# Mutating a minibinder against a CMP/dCMP-type deaminase domain protein

The target, a CMP/dCMP-type deaminase domain-containing protein: MNLIRLAIRQAVRSQCRHRVGAVLAAGSRVVVASSNKYRNSPLIDHRNSTFHAEDAALRRARGAPVSMVFVARVNAACVPMLARPCPRCVDRLSQAGVLRAYYTAGPNTVEVLEIPPLRSRTGSA

The starting binder, 63 residues long: QMRIYNDWDRGIAVSVSKDKNGRIVVKIKEGKDEIVDYYNEEILKKLSPAMRAFVLETVKIMQ

The target site comprised strand residues Y102 and T109 through E114, helix residues I4, R5 and I8, and loop residues M1, P80, P107 and N108. The binder's first strand paired with it through backbone hydrogen bonds, from M2, I4 and N6 to target V112, V110 and N108 respectively. Binder W8 rested on the target helix and hydrogen-bonded to the backbone of target P107.

All structures and binding outcomes here came from a prediction model and its interface score, with nothing measured in a lab. Each candidate mutated the best design so far and replaced it only if superior.

## R to A at position 3

This mutation was computed to be strongly unfavorable. Binder R3 had packed against target E111 and formed a salt bridge with it. With alanine, the binder could not be placed reliably, suggesting that the long, positive side chain helped anchor the strand.

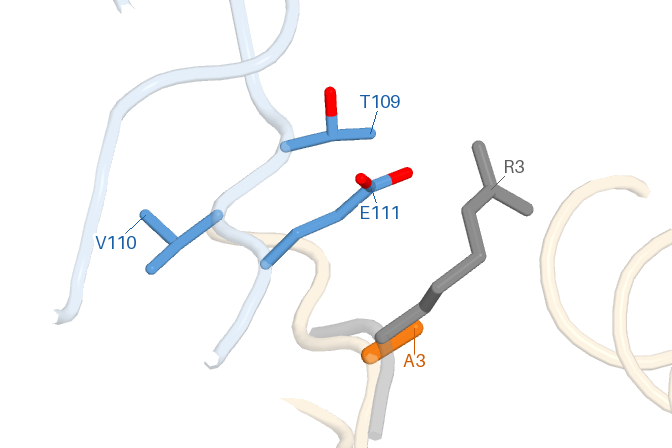
R to A at position 3 near target T109, V110 and E111, with the old side chain gray, the new one orange and target residues blue. Only one of the repeated predictions is pictured each time, with dashes for its possible hydrogen bonds; the text counts only contacts that most of the models share.

## Y to W at position 5, N to T at position 6, F to K at position 54

The candidate was far inferior by the score. Binder Y5 and N6 had both engaged target N108, while F54, in the second helix, grazed target T109. No dependable complex emerged, and the blame could not be divided.

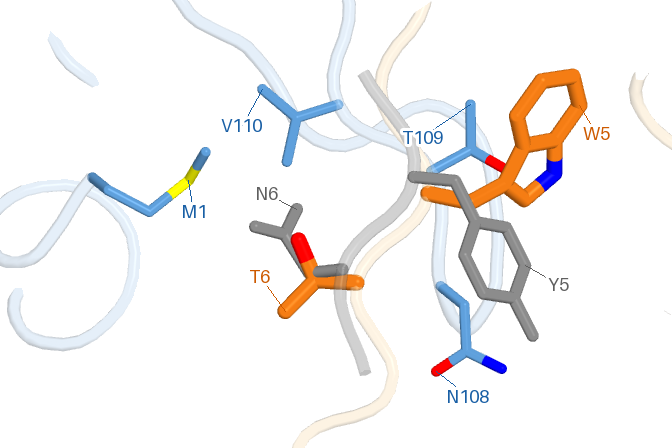
Y to W at position 5 and N to T at position 6, with target M1, N108, T109 and V110.

## M to F at position 2

Phenylalanine was computed to be unfavorable. It kept methionine's packing and backbone pairing with target V112, but binder W8 lost its hydrogen bond to target P107. The rigid ring may have shifted the strand.

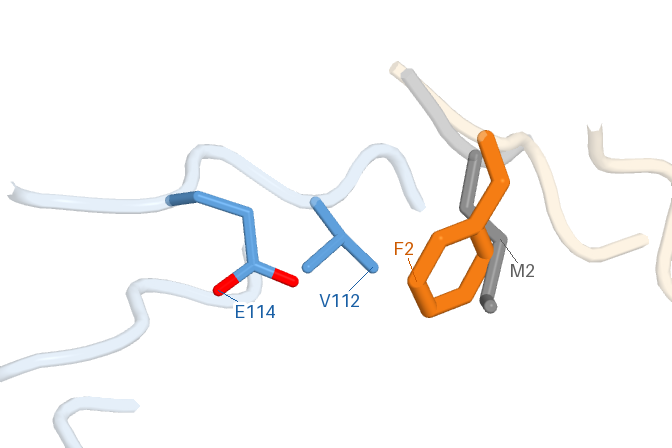
M to F at position 2, beside target V112 and E114.

## I to T at position 4

By the score, this candidate was much inferior. Binder I4 had packed against target Y102 and V110, and threonine left the binding mode uncertain. A smaller, polar side chain probably suited that hydrophobic patch poorly.

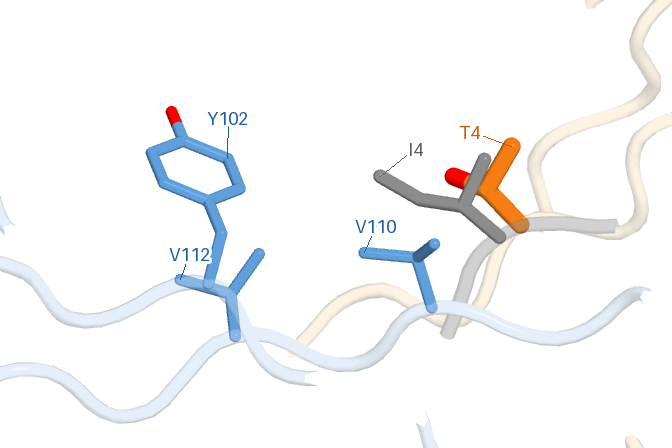
I to T at position 4, with target Y102, V110 and V112.

## Q to V at position 1, F to L at position 54

The pair was computed to be highly unfavorable, with no trustworthy placement. Binder Q1 had lacked a steady target contact and F54 had only brushed target T109, so the contacts did not explain the loss.

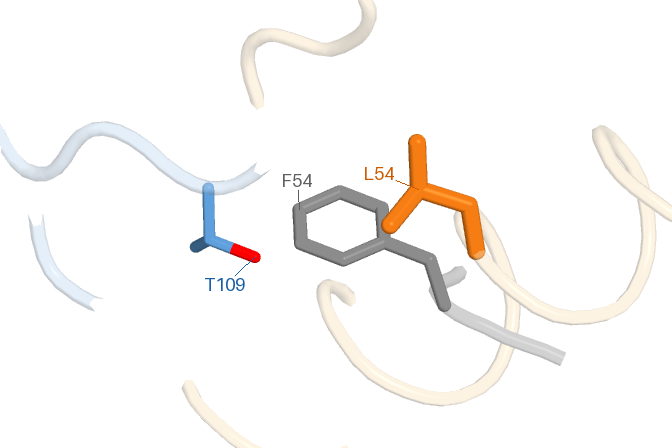
F to L at position 54 near target T109, overlaid on the earlier design's pose.

## Y to H at position 5

Histidine was inferior by the score, although it still packed on target N108. Binder N6 lost one of its backbone hydrogen bonds to N108, and W8 traded its bond to target P107 for one to N108. Tyrosine may have positioned this end of the strand better.

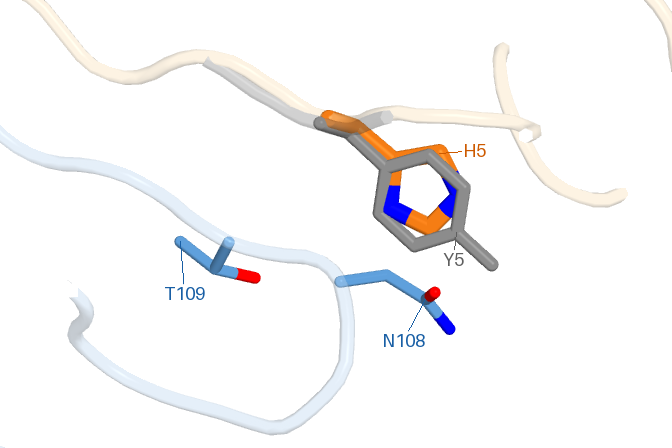
Y to H at position 5, beside target N108 and T109.

## I to E at position 4, N to Q at position 6

Together these were computed to be unfavorable. Backbone pairing survived, and new hydrogen bonds joined binder Q6 to target N2 and binder W8's backbone to target R5. However, charged E4 lost isoleucine's packing on target Y102 and V110, a plausible cause that was not isolated here.

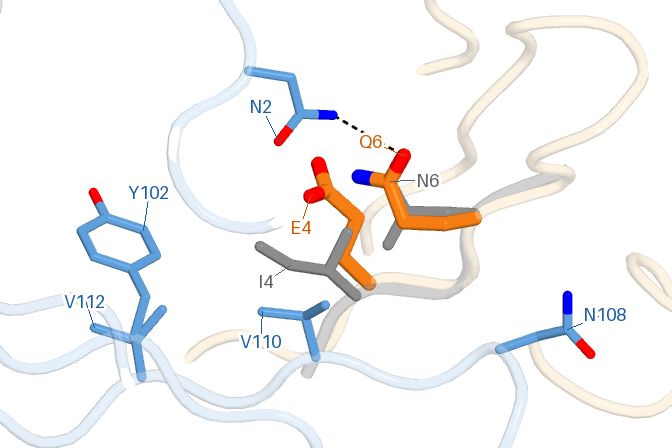
I to E at position 4 and N to Q at position 6, with target N2, Y102, N108, V110 and V112.

## F to I at position 54

This single mutation was far inferior by the score and yielded no reliable pose. Phenylalanine's faint contact with target T109 hardly explained that. The ring may instead have supported the binder's own fold.

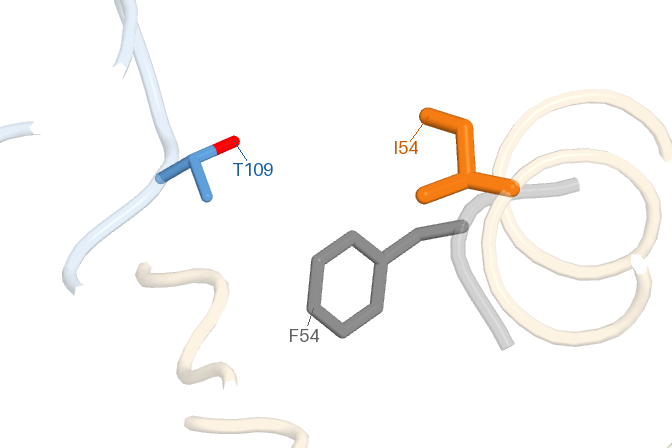
F to I at position 54 near target T109, superimposed on the earlier pose.

## M to Y at position 2, N to D at position 6

The combination was computed to be very unfavorable. The original residues had paired with target V112 and N108 at opposite ends of the strand, and now no arrangement was convincing. Added bulk, added charge or both could have been responsible.

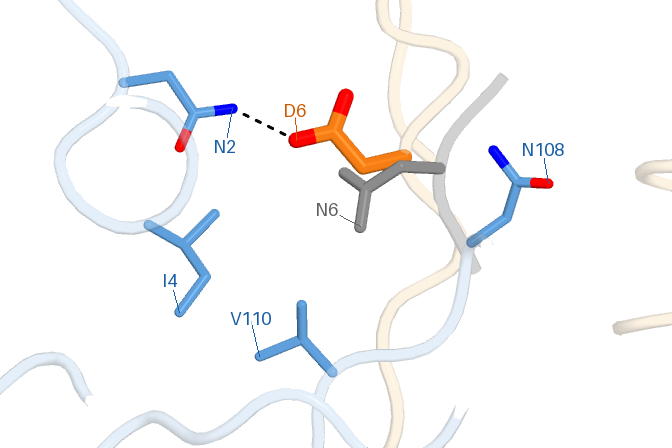
N to D at position 6, with target N2, I4, N108 and V110.

## M to F at position 2, R to N at position 3, Y to N at position 5

The score rated this candidate far inferior, and its placement was uncertain. The side chains that had packed on target V112, E111 and N108 all changed, and neutral asparagine could not supply R3's salt bridge. Each position had already proved sensitive alone.

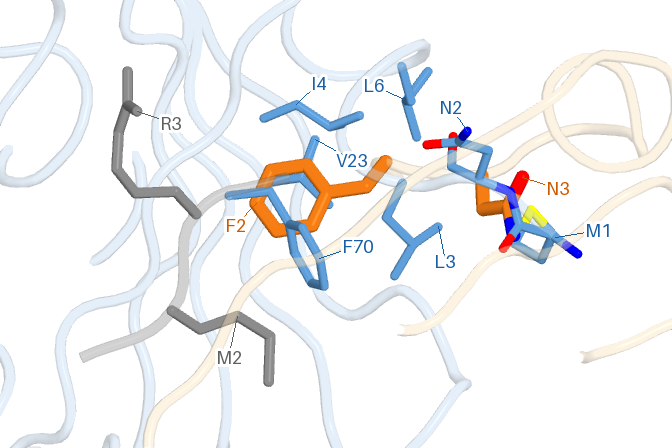
M to F at position 2 and R to N at position 3, overlaid on the earlier pose, with target residues including M1, N2, L3 and I4.

## Y to G at position 5, N to G at position 6, F to Y at position 54

These mutations were computed to be strongly unfavorable, leaving no credible complex. Consecutive glycines may have loosened the binder strand where it had met target N108, though the change at position 54 could also have contributed.

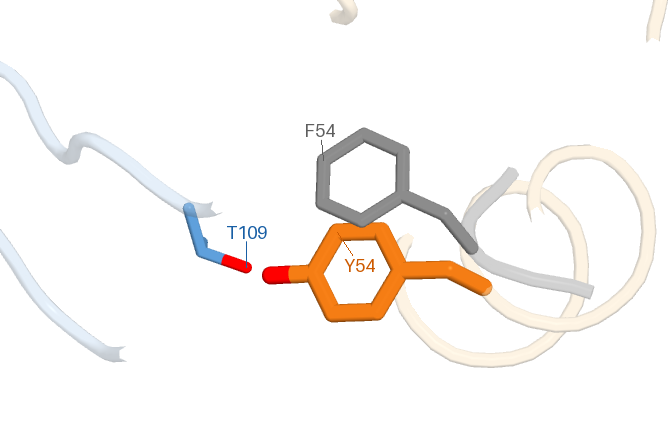
F to Y at position 54 near target T109, laid onto the earlier pose.

## S to P at position 15

Proline was computed to be favorable and joined the best design so far. Neither residue at this position in the binder's second strand touched the target steadily, so its contacts did not account for the gain. Proline restricts the backbone, and any benefit was presumably indirect.

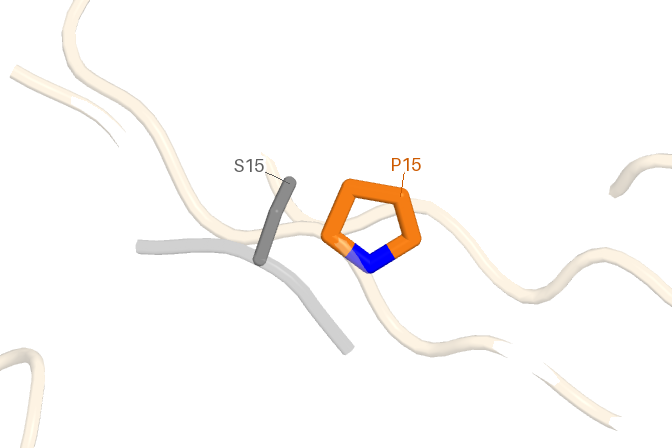
S to P at position 15, with no target residue close enough to draw.

## M to V at position 2, N to S at position 6

Against the P15 design, this candidate was much inferior by the score. Binder V2 still packed and paired with target V112. S6 kept its backbone bonds to target N108 but lacked a side-chain hydrogen bond that N6 made in the P15 design. That small difference did not clearly explain so large a drop.

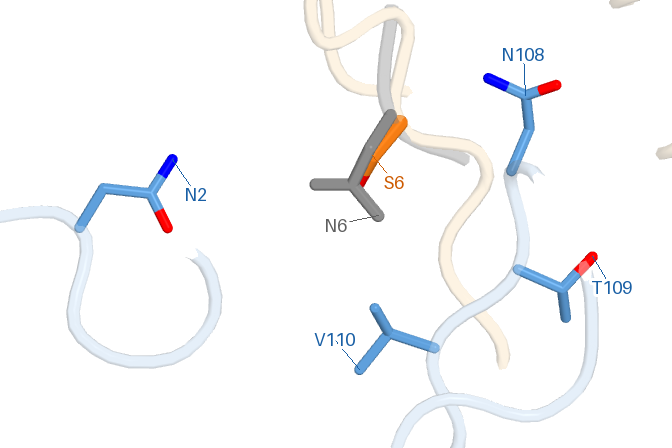
N to S at position 6, with target N2, N108, T109 and V110.

## Y to N at position 5, N to S at position 6

This pair was computed to be highly unfavorable, and the pose became unreliable. Both of the binder's side chains at target N108 had shrunk. Losing the tyrosine ring may have mattered, as the histidine candidate suggested, but serine's share was unknown.

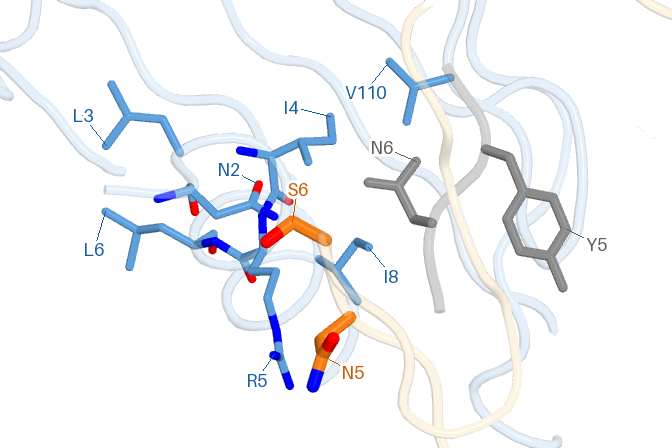
Y to N at position 5 and N to S at position 6, overlaid on the earlier pose, with target residues including N2, I4, R5 and V110.

## Q to N at position 1, N to I at position 6

The candidate was superior by the score, and both mutations were kept. Binder N1 gained a hydrogen bond to the backbone of target E114. I6 gave up asparagine's side-chain bond to target N108, retained the backbone bonds and packed on target V110. Isoleucine suits strands and hydrophobic neighbors, but either mutation could have driven the gain.

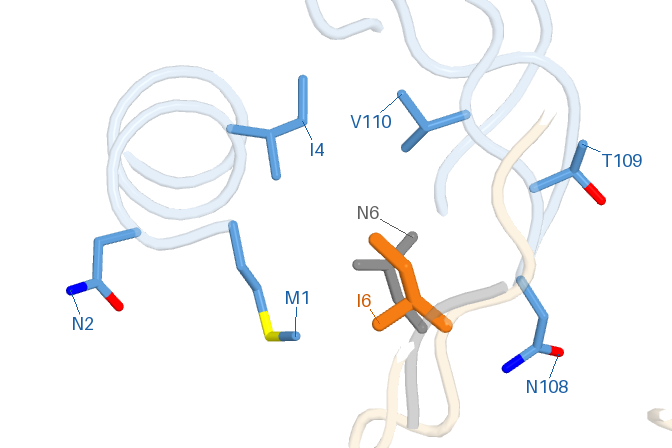
N to I at position 6, with target M1, N2, I4, N108, T109 and V110.

## I to V at position 6, A to T at position 13, K to R at position 60

The trio was computed to be favorable and was carried forward. Binder V6 preserved isoleucine's contacts, and W8 now also packed on target V110. In the second strand, T13 packed against target M1, which alanine had only skimmed. Neither lysine nor arginine at position 60 made steady target contact. Fuller packing was a plausible reason, though no mutation was tested alone.

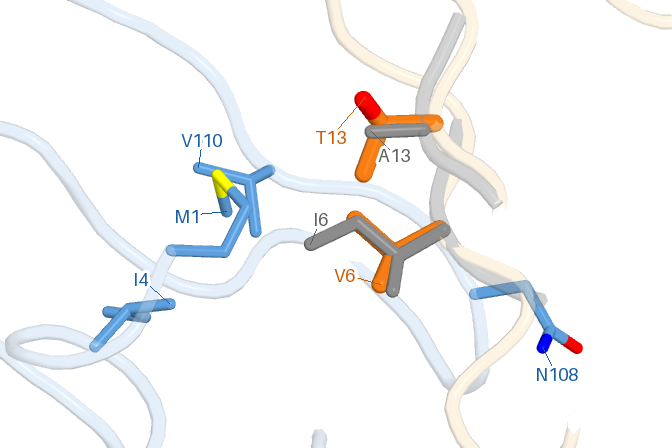
I to V at position 6 and A to T at position 13, with target M1, I4, N108 and V110.

## What the target wants from a binder

The best design overall: NMRIYVDWDRGITVPVSKDKNGRIVVKIKEGKDEIVDYYNEEILKKLSPAMRAFVLETVRIMQ

It differed from the start by N1, V6, T13, P15 and R60, was far superior by the score, and had a confidently predicted interface.

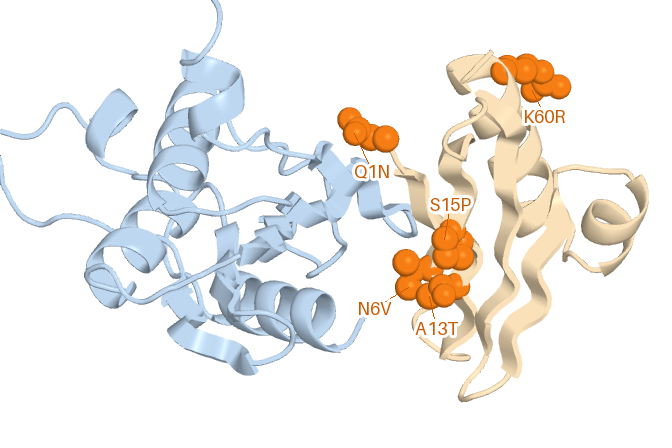
The final complex, with the target pale blue, the binder pale orange and side chains that differ from the start as orange spheres.

The predictions favored a binder strand paired with target V112, V110 and N108. Along it, they preferred flexible M2 on target V112, positive R3 at target E111, hydrophobic I4 against target Y102, V110 and V112, and aromatic Y5 on target N108. Binder W8, never mutated, bridged the target helix and V110.

A branched hydrophobic residue at position 6, N1 and T13 were favored only in combinations, whereas P15 helped alone. The predictions argued against phenylalanine at position 2, removing the charge at 3, polar residues at 4, and replacing Y5 or F54, even though F54 scarcely reached the target.